The target was an inosine/xanthosine triphosphatase from Gammaproteobacteria; the sequence used may cover only one domain.

Target sequence: MHHVVSATTNPAKIQAILQAFDEIFGEGSCHIESVSVESGVPEQPFGSEETRAGARNRVANARIAQPHADFWVAIEAGIDDGSTFSWVVIESADRRGEARSATPAVA

Starting binder, a 75-residue minibinder: QNEEDRERLVFEKEDENGNTVEIYFEGKLDRNLLRLVVRLGMIAAKLAFEPLGLKGKEEEVEEVVDEILEKEEQQ

The site combined an exposed strand edge (target R96 to A102) with a largely hydrophobic surface between a helix (target A12 to F25) and the sheet. The binder's second strand paired with that edge, and its first helix lay along the hydrophobic surface. All structures and binding changes here were computational predictions rather than experimental observations.

## Candidate 1: L36K+L40M

L36K+L40M was predicted to be severely damaging. Binder K36 kept the leucine's neighbors, target F21, I24, F25 and F71, placing a charge among nonpolar side chains. M40 retained its predecessor's contacts and added target F21. Burying lysine was the likelier cost, though the pair was not separated.

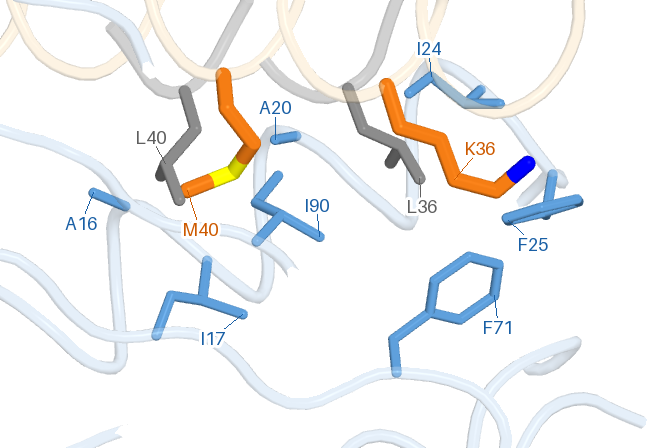
L36K+L40M near target I24, F25, F71 and I90, with old side chains gray, new ones orange and target residues blue. Dashes in these pictures mark polar contacts in a single prediction; only those that persist from model to model count as bonds in the text.

## Candidate 2: L33Y+L40P

L33Y+L40P ranked far below the running best. The complex could not be modelled reliably, so the new contacts were unknown. Binder L33 had rested against target F71, I90 and R95, and L40 between the target's helix and sheet. Proline plausibly disrupted the binder helix, and tyrosine may have been too bulky.

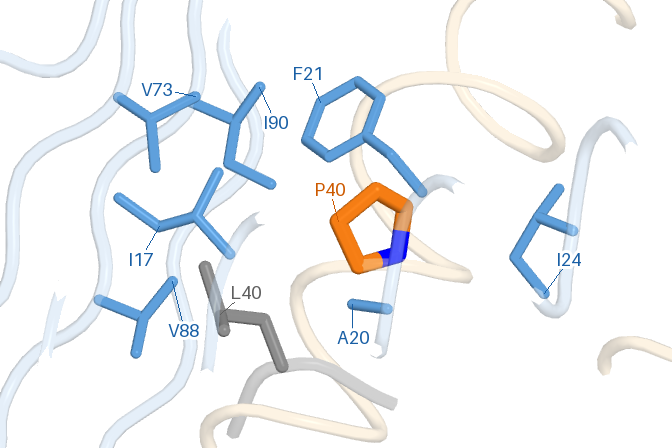
L40P overlaid on the earlier design's pose, near target I17, A20, V88 and I90.

## Candidate 3: E26S

E26S was predicted to be tolerated. Serine gave up the salt bridge to target R96 but kept the backbone hydrogen bond with it, suggesting that strand pairing mattered more here than charge.

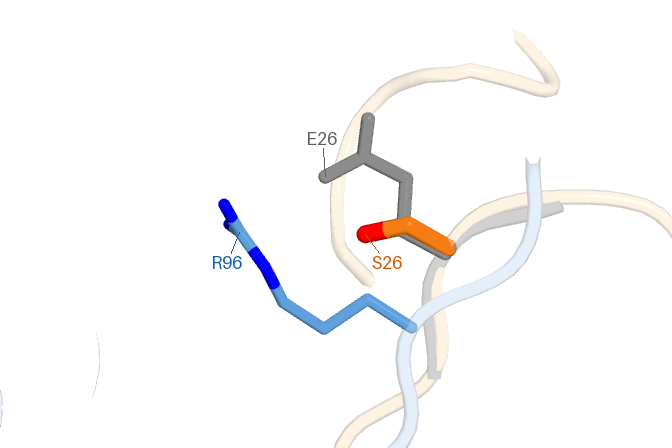
E26S beside target R96.

## Candidate 4: E7Y+Y24K

E7Y+Y24K was expected to reduce affinity. At binder position 7, salt bridges to target R52 and R56 became hydrogen bonds. K24 kept the backbone bond to target E98, but lost tyrosine's contact with W87 and brought positive charge near R52. Either mutation could have been a poor match for this arginine-rich patch.

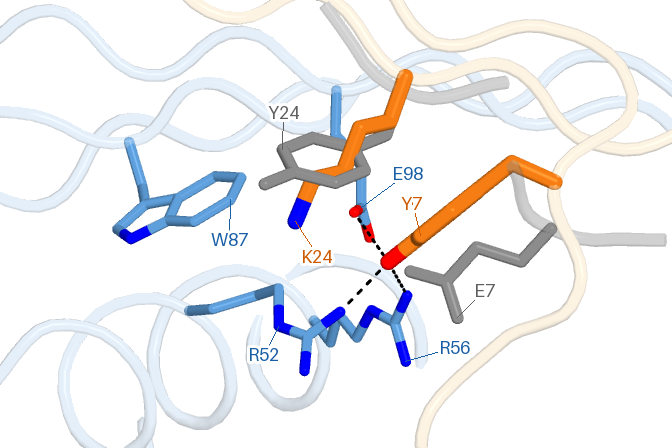
E7Y+Y24K with target R52, R56, W87 and E98.

## Candidate 5: Y24D+R35Q

Y24D+R35Q also ranked lower. Binder D24 formed a salt bridge to target R52, but lost the W87 contact and sat near the like-charged E98, while binder E7 lost its salt bridges. Q35 touched target I24 as arginine had. With neither charge faring well at position 24, the aromatic ring may have been what counted.

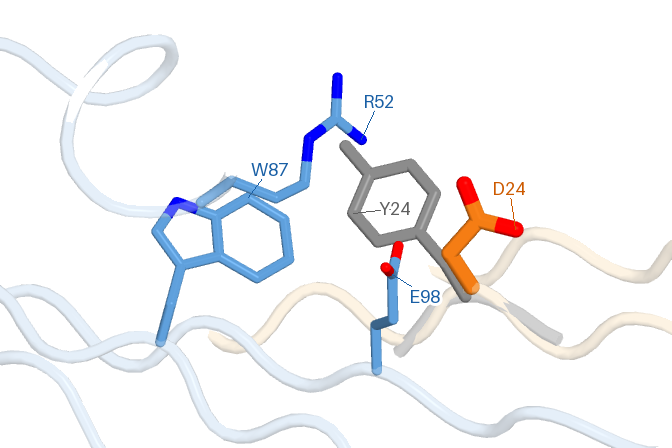
Y24D among target R52, W87 and E98.

## Candidate 6: E26M+L33Q

E26M+L33Q left predicted affinity about unchanged. Binder M26 lay against target R96 in place of the salt bridge. Q33 exchanged leucine's contacts with target F71, I90 and R95 for a hydrogen bond to the I90 backbone, which may have offset the lost packing.

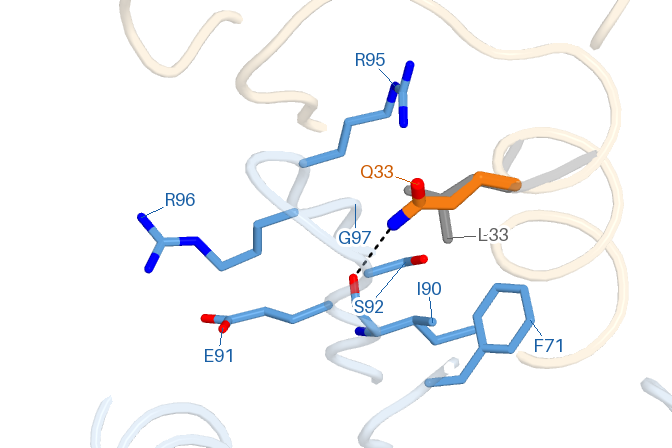
L33Q near target F71, I90 and R95.

## Candidate 7: T20K+E26T

T20K+E26T was computed to be neutral. Binder K20 and T26 preserved their backbone bonds to target A102 and R96, respectively, and the R96 salt bridge again seemed dispensable. Such bonds use main-chain atoms, so quite different side chains can support them.

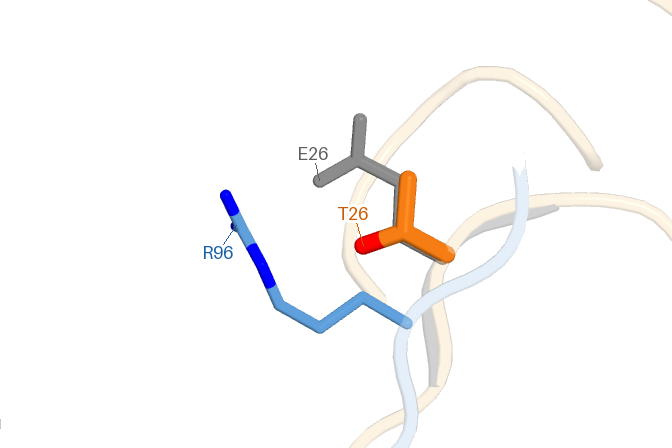
E26T next to target R96.

## Candidate 8: E22L+E58R

E22L+E58R ranked level with the running best. Binder L22 lost the salt bridge to target R100 but kept the backbone bond and side-chain contact. R58 replaced a like-charge approach to target E23 with a hydrogen bond to its backbone. The effects were either small or cancelled out.

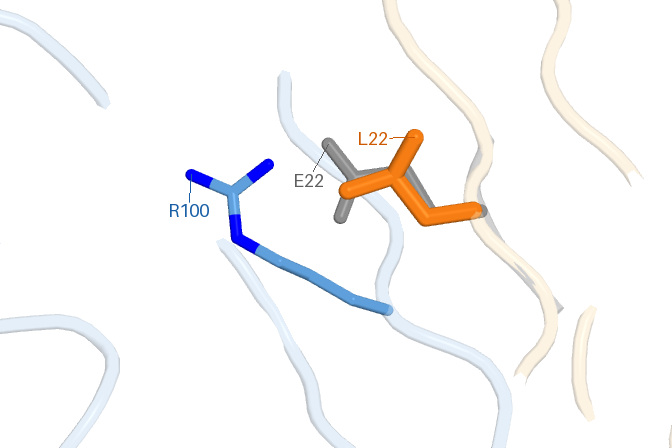
E22L alongside target R100.

## Candidate 9: G18V+N19H

G18V+N19H was expected to reduce affinity sharply. Binder H19 touched target T103 without asparagine's hydrogen bond, and V18 only grazed A102, T103 and P104. Binder E7 also lost its salt bridges. Glycine permits backbone angles that valine resists, so strain at the start of the strand may have contributed.

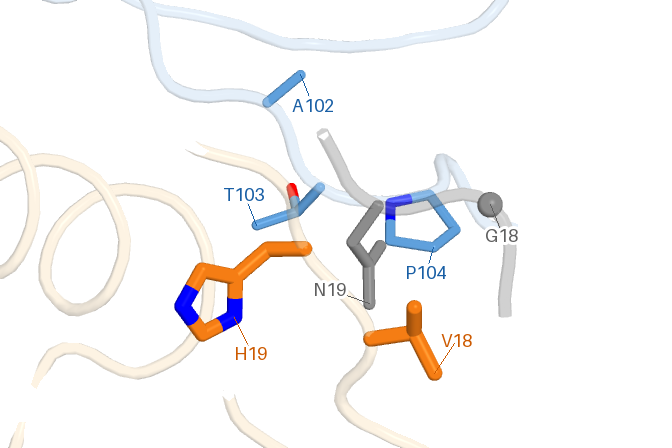
G18V+N19H near target A102, T103 and P104.

## Candidate 10: E26A

E26A made no appreciable difference to the ranking. The backbone bond to target R96 survived, while the salt bridge and binder F25's contact with R96 disappeared. A methyl group apparently sufficed.

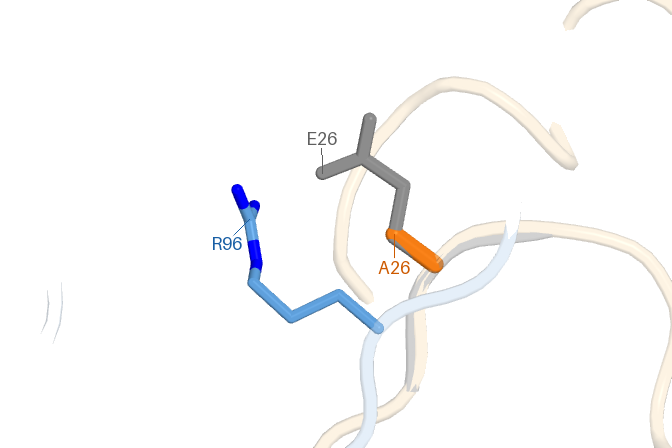
E26A with target R96.

## Candidate 11: E26K

Reversing the charge with E26K was predicted to be tolerated too. Lysine sat near the positive target R96, yet the backbone bond held. Flexible, exposed side chains can probably let water screen such repulsion.

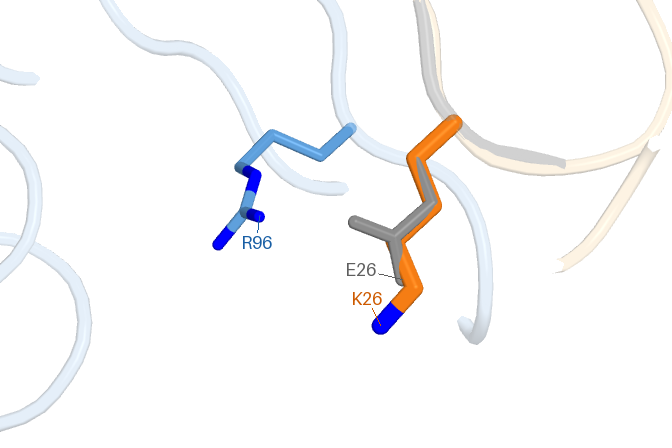
E26K close to target R96.

## Candidate 12: L36V

L36V ranked about the same as the running best. Valine stayed against target F21, I24 and F25, trading F71 for I90. Considered alongside the lysine in candidate 1, this suggested that nonpolar character mattered more than exact size.

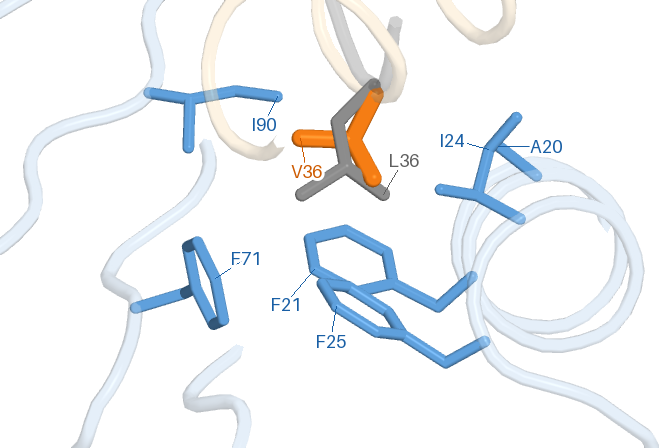
L36V among target F21, I24, F25, F71 and I90.

## Candidate 13: T20S

T20S was expected to enhance affinity, and was carried forward as the new running best. Serine made the same backbone bond to target A102 as threonine. The contacts did not explain the gain from removing a methyl group.

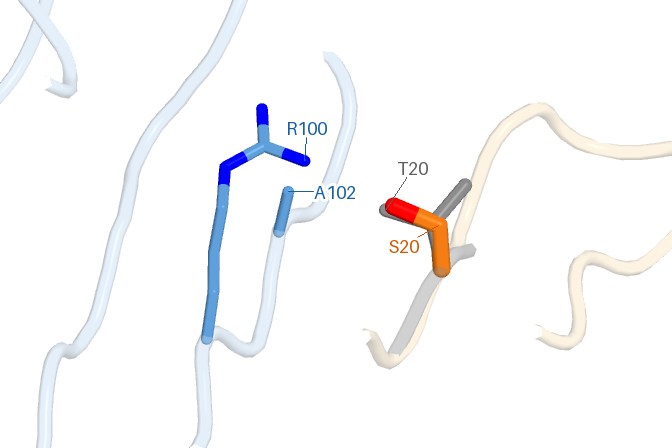
T20S near target R100 and A102.

## Candidate 14: A44S+F49A

On the T20S background, A44S+F49A was computed to be unfavorable. Binder F49 had covered target T84, S101 and T103, whereas alanine made no lasting contact. S44 pressed on target I75, which A44 had only brushed in the running best. Losing the ring probably hurt, though a hydroxyl against isoleucine could also have done so.

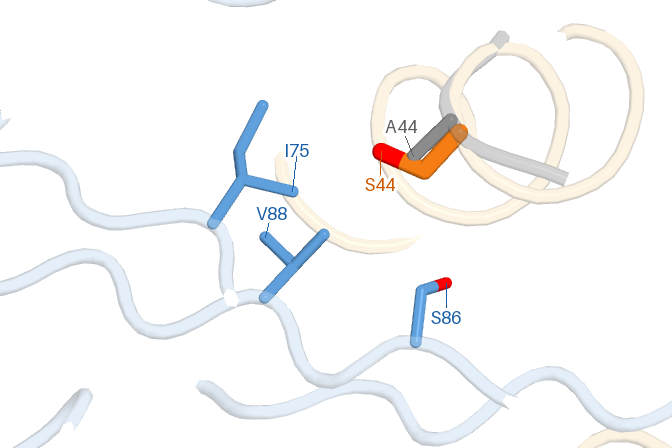
A44S near target I75, S86 and V88.

## Candidate 15: E26L+F49I

E26L+F49I ranked below the running best. Binder L26 kept the backbone bond to target R96, with nonpolar contact replacing the salt bridge. I49 retained phenylalanine's partners and added target F85 and A102, so lost contacts did not account for the result there. Given the tolerance of position 26, the likelier cause was a branched side chain fitting less well than a flat ring.

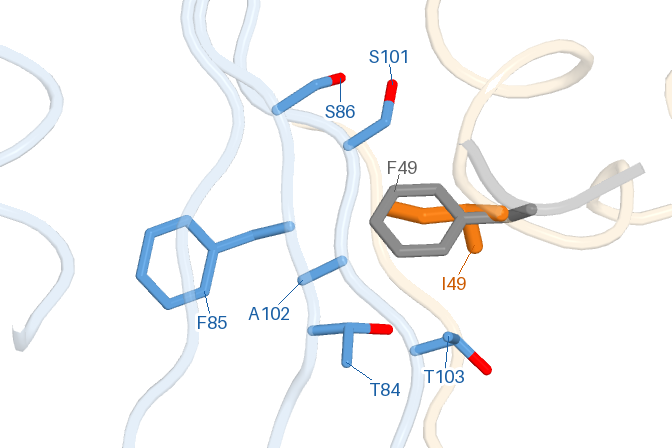
F49I against target T84, F85, S101, A102 and T103.

## Candidate 16: V37T+G56P

V37T+G56P was predicted to be advantageous, and joined T20S in the running best. Binder T37, similar to valine in shape but more polar, stayed against target G97, E98 and A99 and left I90. Binder D30 gained a salt bridge to target R95, although that had also appeared in candidates that did not improve. Position 56 had no stable target contact before or after; proline may have stiffened its loop. Neither mutation could be credited alone.

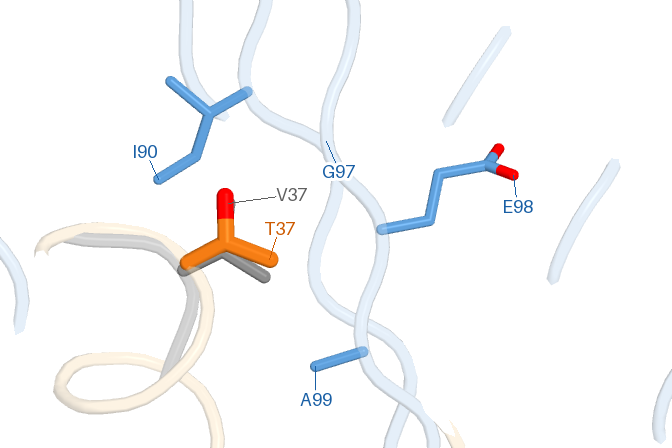
V37T with target I90, G97, E98 and A99.

## Candidate 17: N32Y+L52E

N32Y+L52E was computed to be strongly unfavorable. Binder Y32 added target I24 to the existing contact with target F25. E52, however, lost leucine's hold on target T84, A105, V106 and A107, and binder R39 lost its salt bridge to target E23. A carboxylate facing that mostly nonpolar patch was the more plausible problem.

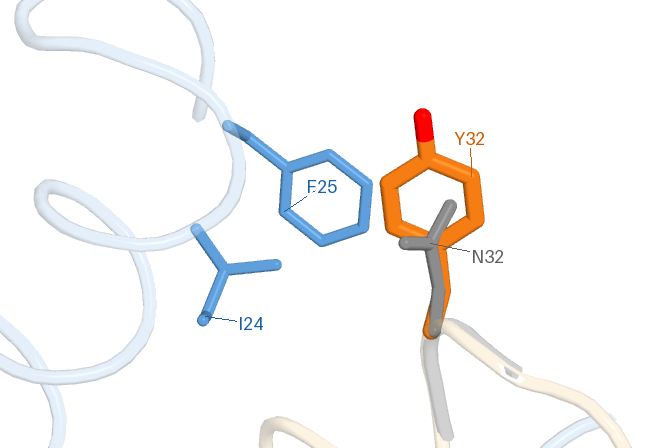
N32Y beside target I24 and F25.

## Candidate 18: E22L

E22L, this time alone, had little effect on predicted affinity. Leucine kept the backbone bond and side-chain contact with target R100, suggesting that packing along the arginine could stand in for the salt bridge.

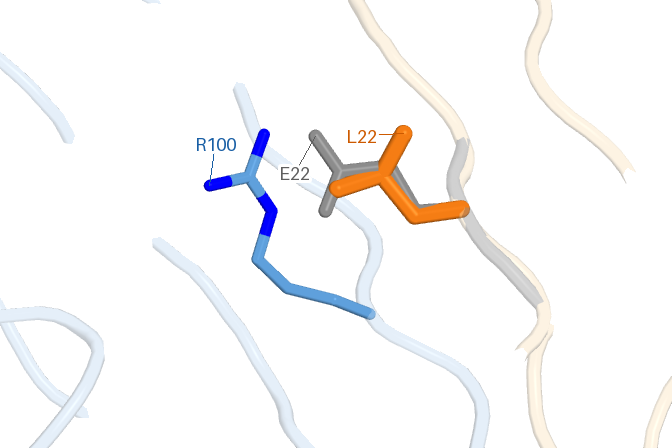
E22L against target R100.

## The resulting design

The best design overall carried T20S+V37T+G56P. It ranked far above the start, and its interface was predicted with confidence.

Final sequence: QNEEDRERLVFEKEDENGNSVEIYFEGKLDRNLLRLTVRLGMIAAKLAFEPLGLKPKEEEVEEVVDEILEKEEQQ

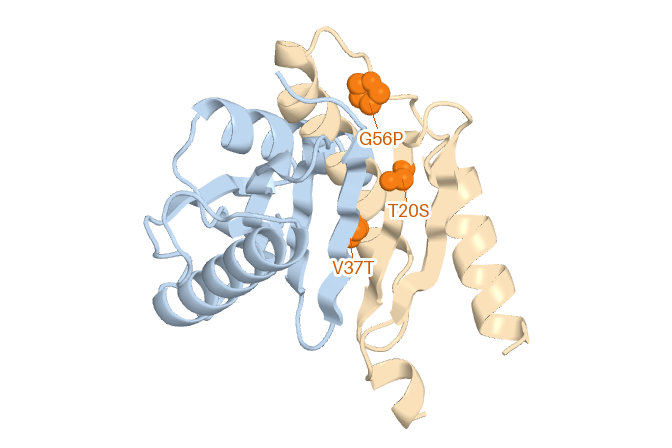
The whole final complex, with the target pale blue, the binder pale orange and side chains that differ from the start as orange spheres.

## What the predictions favored

The favored designs paired binder positions 20, 22, 24 and 26 with the backbone of target A102, R100, E98 and R96. Serine was preferred at 20, the salt bridges at 22 and 26 were dispensable, and 26 accepted even a charge reversal. Tyrosine at 24 against target W87, E7 near target R52 and R56, and the G18 and N19 pair appeared worth keeping.

Along the binder helix, the predictions favored nonpolar side chains: leucine or valine at 36 against target F21, I24 and F25, leucine at 40 between helix and sheet, phenylalanine at 49 by target T84, S101 and T103, and leucine at 52 by target A105 to A107. Glutamine was tolerated at 33, and threonine at 37 was favored together with proline at 56.

The likely things to avoid were charges at binder positions 24, 36 and 52, proline at 40, loss of the ring at 49, and replacing G18 and N19 together. These cautions were inferences, since each came from a candidate with two mutations.